# An antibody Fv against the nucleoid-associated protein Synpcc7942_0464

The target, Synpcc7942_0464 from Synechococcus elongatus: MAGKGFGFSLGKMKELADAFKKAQQVQEGAKQVQEDLNNMEIEGQAQGGLVKVWVSGNQEPLRAEIAPEALNEGAEVLSELVAAAMKDAYQKSTAAMKEKMEALTAGLGIPGL

The starting Fv: VH: QVQLVQSGAEVKKPGSSVKVSCKASGGTRPVGLISWVRQAPGQGLEWMGWINIGLGKANYAQKFQGRVIITADESSNTAYMELNSLKSEDTAVYYCAKIRVRWEPGDPDGLLYTLDIWGQGTMVTVSS VL: DIVLTQTPLSLPVSLGDQASISCRSSQSLVASSGNNYLHWYLQKPGQSPKLLIYKASNRESGVPDRFSGSGSGTDFTLKISRVEAEDLGVYFCSQTFQGNPITFGAGTKLELK

## The site

All structures and outcomes here come from computed predictions of the interface, not from measurement. Numbering is sequential along each chain. Binder residues are marked VH or VL, and unmarked residues belong to the target.

The site spans a helix carrying E35, D36 and N39, the loop residue M40, a strand containing E41 and I42, and a second helix bearing K92 to K100. CDR-H3 initially pairs with the backbone of E41 through VH V101 and VH W103, while VH R100 forms a salt bridge with its side chain. In CDR-H1, VH R29 reaches N38, E60 and L62. Each trial modifies the baseline, the best design so far.

## CDR-H3 and the neighbouring heavy-chain loops

Trial 1 makes VH V101A/L111M, and the model indicates improved binding. In CDR-H3, VH A101 gives up valine's packing on M40 but retains the backbone bond to E41. VH M111, longer and more flexible than leucine, lies against D36 as well as M40. VH L33 also meets N39, and VH G106 gains a backbone bond to E99, although VL S61 loses its bond to E65. Both mutations enter the baseline, with their separate contributions unresolved.

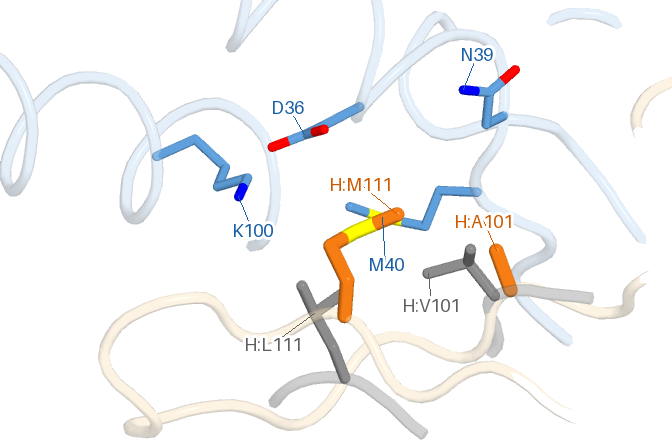
VH V101A/L111M near D36, N39, M40 and K100, with old side chains gray, new ones orange and target residues blue. Throughout, dashed lines are the polar contacts of just the one model drawn; the text counts only contacts that most of the models share.

In trial 2, VH L33I/W103Q/E104S/D109I seems to diminish predicted affinity sharply. Tryptophan at VH 103 covers M40, I42, A95 and A96 and hydrogen-bonds to E99, whereas glutamine packs only on I42. VH I109 trades the bonds to K100 for contact with L108, VH I33 scarcely reaches N39, and the pose shifts. Uncovering the hydrophobic patch is a plausible cause, though not an isolated one.

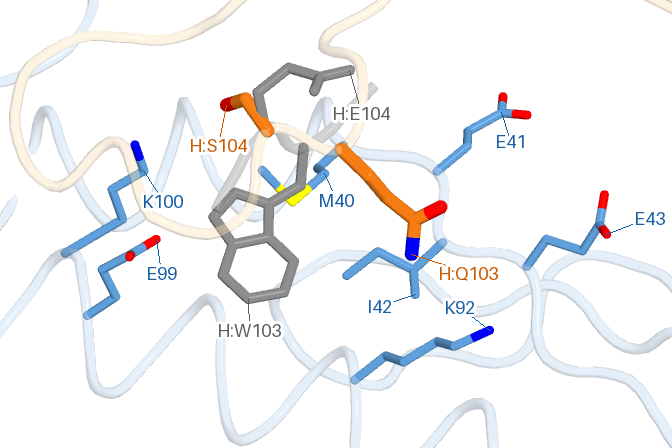
VH W103Q/E104S with M40, E41, I42, K92, E99 and K100.

The VH N52S/E104V/P105I/D109Y variant of trial 3 looks, in the model, like a worse binder than the baseline. In CDR-H2, the shorter VH S52 loses asparagine's hydrogen bond to N39, and VH Y109 forfeits the salt bridge and backbone bond to K100. VH I105 finds K92 in a shifted pose, but this packing apparently cannot replace the polar contacts.

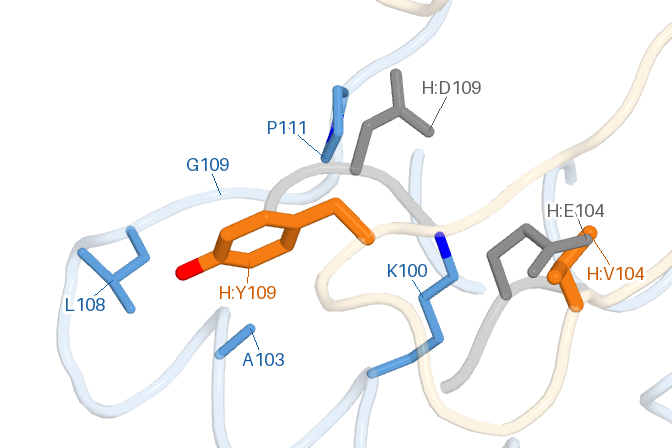
VH D109Y/E104V with K100, A103, L108, G109 and P111.

Trial 4 modifies the binder through VH A101R/L112M, and its predicted affinity falls. The arginine forms a salt bridge with D36 but brings positive charge near K100. VH M111 leaves D36, and the backbone bonds from VH G106 to E99 and VH D109 to K100 disappear. Since VH 112 makes no lasting contact, crowding by arginine is the likelier explanation.

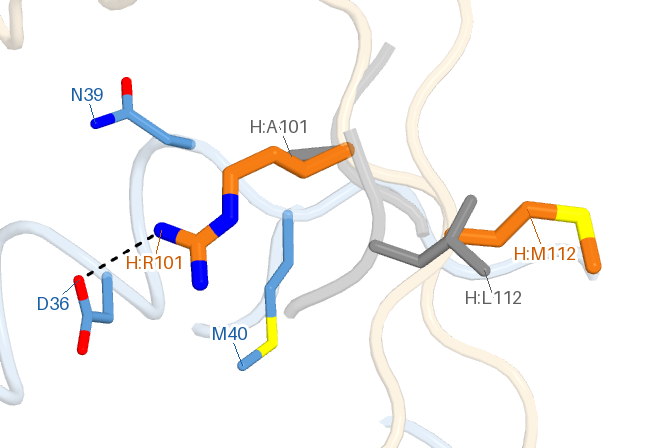
VH A101R/L112M with D36, N39 and M40.

For VH K57Y/G106R, in trial 5, the model indicates impaired binding. Neutral tyrosine cannot reproduce the salt bridge from VH K57, in CDR-H2, to E35. Replacing glycine removes the backbone bond to E99, perhaps by restricting the loop's conformation. Neither new side chain settles on the target.

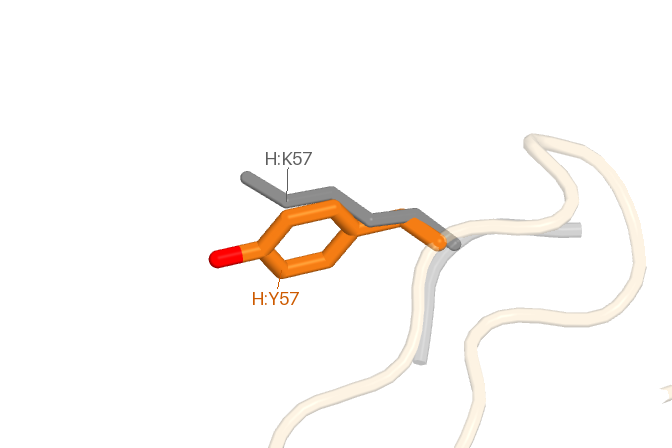
VH K57Y, with the old binder laid onto the new pose and no target residue close enough to draw.

In trial 6, VH L33Y/G106P seems to reduce predicted affinity greatly. The baseline has VH L33, in CDR-H1, against N39 and VH G106 bonded to E99. Tyrosine adds bulk, and proline has no backbone amide hydrogen to donate, but the variant cannot be placed reliably, so contacts cannot explain the result.

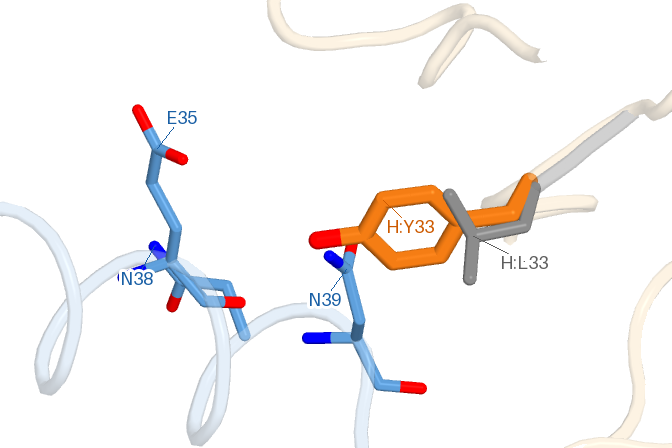
VH L33Y laid onto the earlier design's pose, with E35, N38 and N39.

## The E41 strand and the light-chain loops

Trial 7 combines VH R102L/W103Y/L112M with VL F97L, and the variant looks like a better binder in the model. VH Y103 keeps an aromatic ring on M40, I42 and A96 and pairs with the E41 backbone, though it no longer covers A95. VH 102 only grazes E41 before and after, but leucine removes a positive charge from the neighbourhood of R63, which may help. VH L55 gains packing on K31, while the other mutated positions stay clear of the target. All four mutations are carried forward, and none can be credited alone.

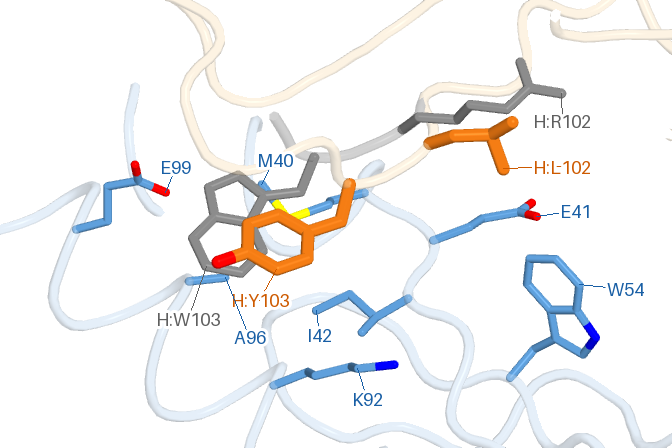
VH W103Y/R102L with M40, E41, I42, W54, K92, A96 and E99.

Trial 8 alters CDR-L1 and CDR-L3 through VL S32P/N100Q, and predicted affinity rises. Neither position holds a target contact before or after. An unfavourable approach of VH D116 to E41 disappears, but the contacts otherwise leave the gain unexplained. This variant becomes the baseline.

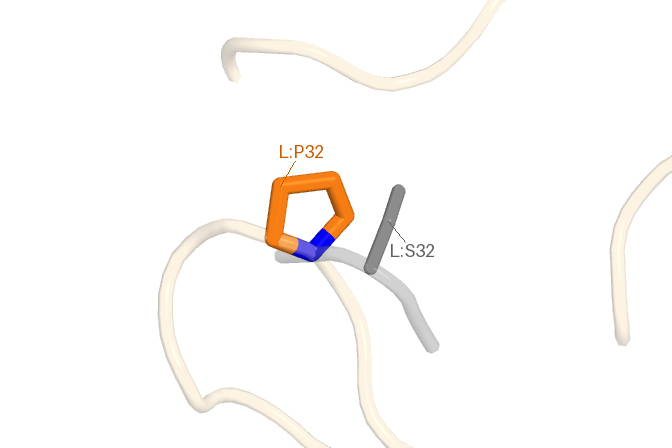
VL S32P, with no target residue close enough to draw.

## The surface around D36 and M40

For trial 9, VH L33Y/A101V/L102P/M111L, the model indicates severely impaired binding. VH Y33 adds hydrogen bonds to Q32 and D36, but VH L111 loses methionine's hold on D36 and M40, and VH P102 loses the packing that leucine makes on W54 in this baseline. The bond from VH Y103 to E99 and the backbone bond from VH D109 to K100 also go. The CDR-H3 losses appear to outweigh the additions.

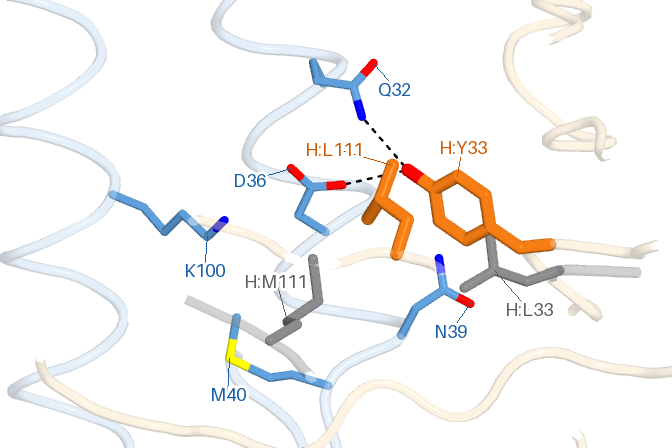
VH L33Y/M111L with Q32, D36, N39, M40 and K100.

In trial 10, VH A101R/T114V seems to weaken predicted affinity substantially. Arginine again pairs with D36 and approaches K100, while VH M111 loses D36 and VH D109 loses its backbone bond. VH 114 lies away from the target, so the new salt bridge probably costs more than it supplies.

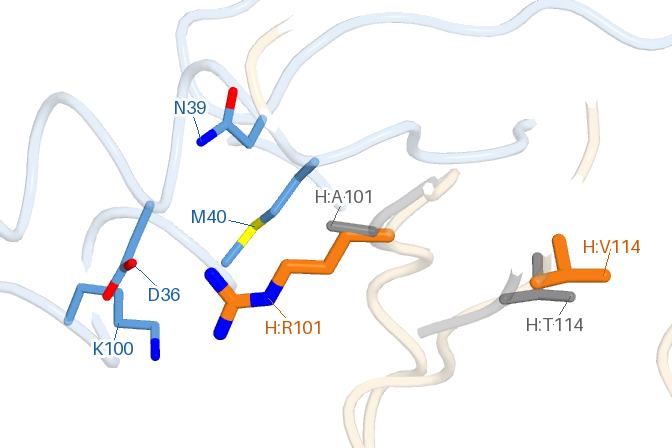
VH A101R/T114V with D36, N39, M40 and K100.

The VH A101V/L102Q variant of trial 11 looks neither better nor worse than the baseline in the model, and is not retained. Valine keeps the E41 backbone bond and adds packing on N39 and M40, while glutamine gives up W54. These changes may cancel, or both may be minor.

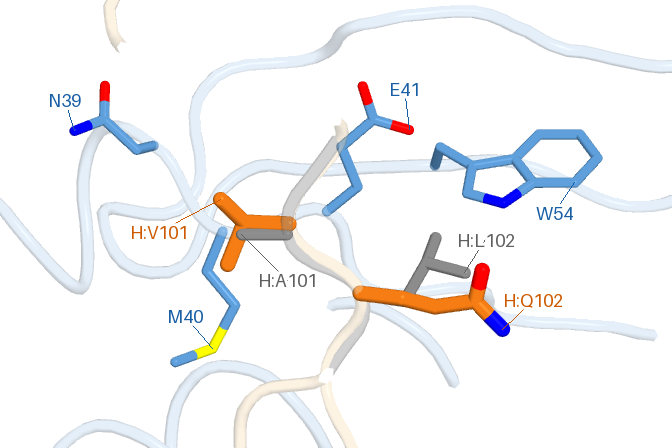
VH A101V/L102Q with N39, M40, E41 and W54.

Trial 12 introduces VH A101R/M111F/M112N/T114A, and predicted affinity falls steeply. Arginine binds D36 but again sits near K100, and the rigid VH F111 reaches M40 without D36. VH D109 loses its backbone bond and VH L55 leaves K31. The other mutated positions remain off the target, though they could affect the loop's shape.

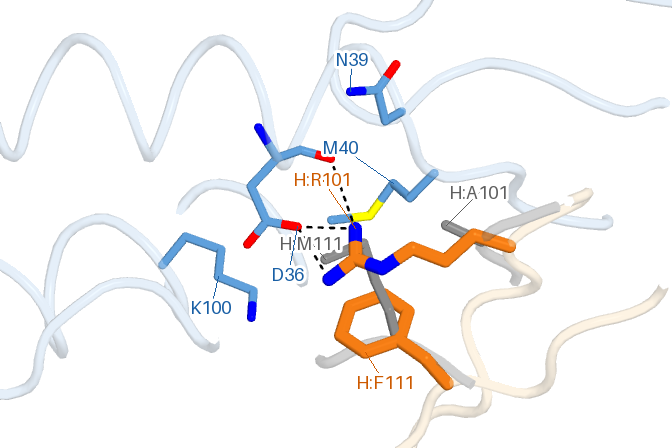
VH A101R/M111F with D36, N39, M40 and K100.

For VH A101R with VL Q98E, in trial 13, the model indicates much poorer binding. Here arginine lies on M40, near K100, and VH M111 loses both D36 and M40, suggesting competition for the same space. VH D109 exchanges its backbone bond to K100 for a salt bridge. VL 98 has no stable contact in either form.

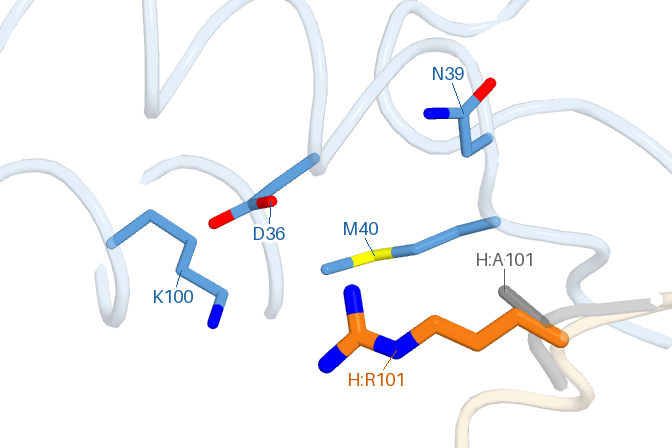
VH A101R with D36, N39, M40 and K100.

In trial 14, VH N52S/M111L/M112Y with VL I102V seems to lower predicted affinity greatly. VH L111 keeps M40 but not D36, VH S52 loses asparagine's glancing contacts, and the backbone bond from VH D109 to K100 breaks. VH Y112 and VL V102 remain off the target. The result fits a preference for methionine at VH 111 without isolating it.

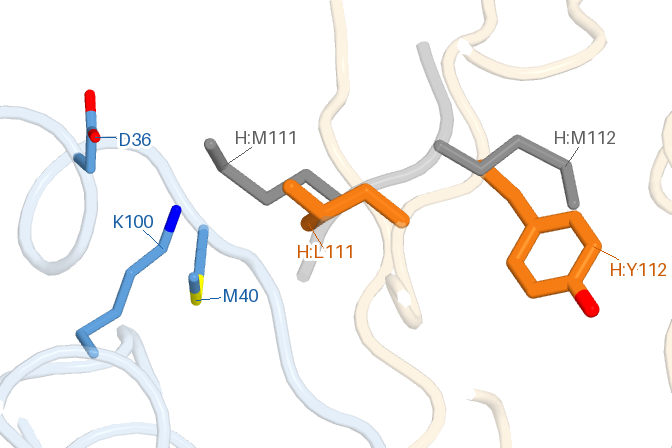
VH M111L/M112Y with D36, M40 and K100.

Trial 15 pairs VH A101R with VL G99N, and the variant looks like a worse binder in the model. Arginine forms salt bridges with E35 and D36 and avoids K100, yet VH M111 still loses D36. VL 99 stays clear of the target. Displacement of methionine thus fits the arginine variants better than charge repulsion alone.

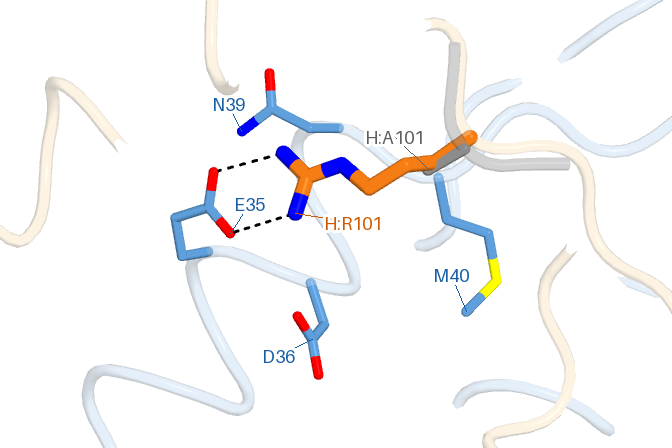
VH A101R with E35, D36, N39 and M40.

## CDR-H1 and the tip of CDR-H3

Trial 16 modifies the binder through VH R29K/L102W/Y103F/D109W, and its predicted affinity drops sharply. In the baseline, VH R29 bonds to N38 and E60, and VH Y103 to E99. Lysine offers fewer hydrogen-bond donors, phenylalanine lacks the hydroxyl, and the tryptophans add bulk near W54 and K100. No dependable pose emerges, so these explanations remain conjecture.

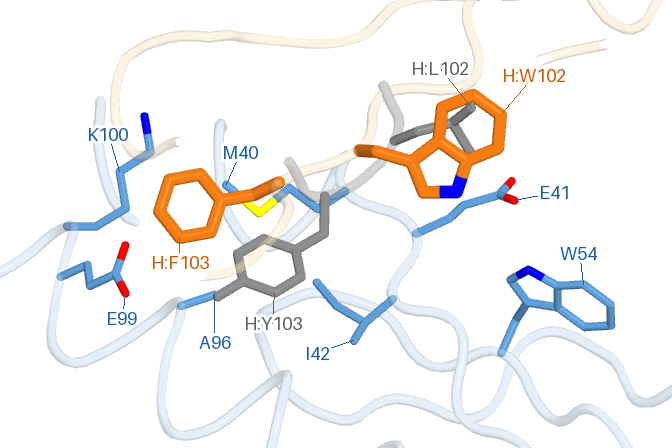
VH Y103F/L102W with M40, E41, I42, W54, A96, E99 and K100.

## What the target asks of a binder

The best design comes from trial 8 and carries VH V101A/R102L/W103Y/L111M/L112M and VL S32P/F97L/N100Q. It is predicted to bind far better than the starting Fv, with moderate confidence in the interface.

Its sequence: VH: QVQLVQSGAEVKKPGSSVKVSCKASGGTRPVGLISWVRQAPGQGLEWMGWINIGLGKANYAQKFQGRVIITADESSNTAYMELNSLKSEDTAVYYCAKIRALYEPGDPDGMMYTLDIWGQGTMVTVSS VL: DIVLTQTPLSLPVSLGDQASISCRSSQSLVAPSGNNYLHWYLQKPGQSPKLLIYKASNRESGVPDRFSGSGSGTDFTLKISRVEAEDLGVYFCSQTLQGQPITFGAGTKLELK

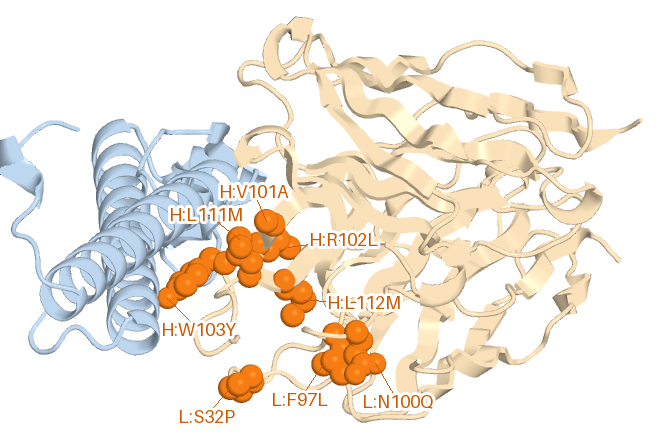
The final complex, with the target pale blue, the binder pale orange and side chains that differ from the start as orange spheres.

The predictions favor a heavy-chain interface centred on CDR-H3, with backbone pairing to E41 and the salt bridge from VH R100 preserved. VH 101 suits a small side chain, alanine or valine, beside a flexible methionine at VH 111 that spans D36 and M40. VH 103 suits an aromatic residue able to hydrogen-bond, covering M40, I42 and A96 while reaching E99. Leucine at VH 102 meets W54, although glutamine appears tolerable. The favored designs also keep VH D109 bonded to K100, VH R29 at N38 and E60, and VH L33 on N39.

The predictions most consistently disfavor arginine at VH 101, whatever salt bridges it gains. Variants that replace VH M111, VH D109, VH G106 or VH L33 also fare worse, though always alongside other mutations. On this surface, a new polar contact is not expected to help if it disturbs the packing and backbone bonds of CDR-H3.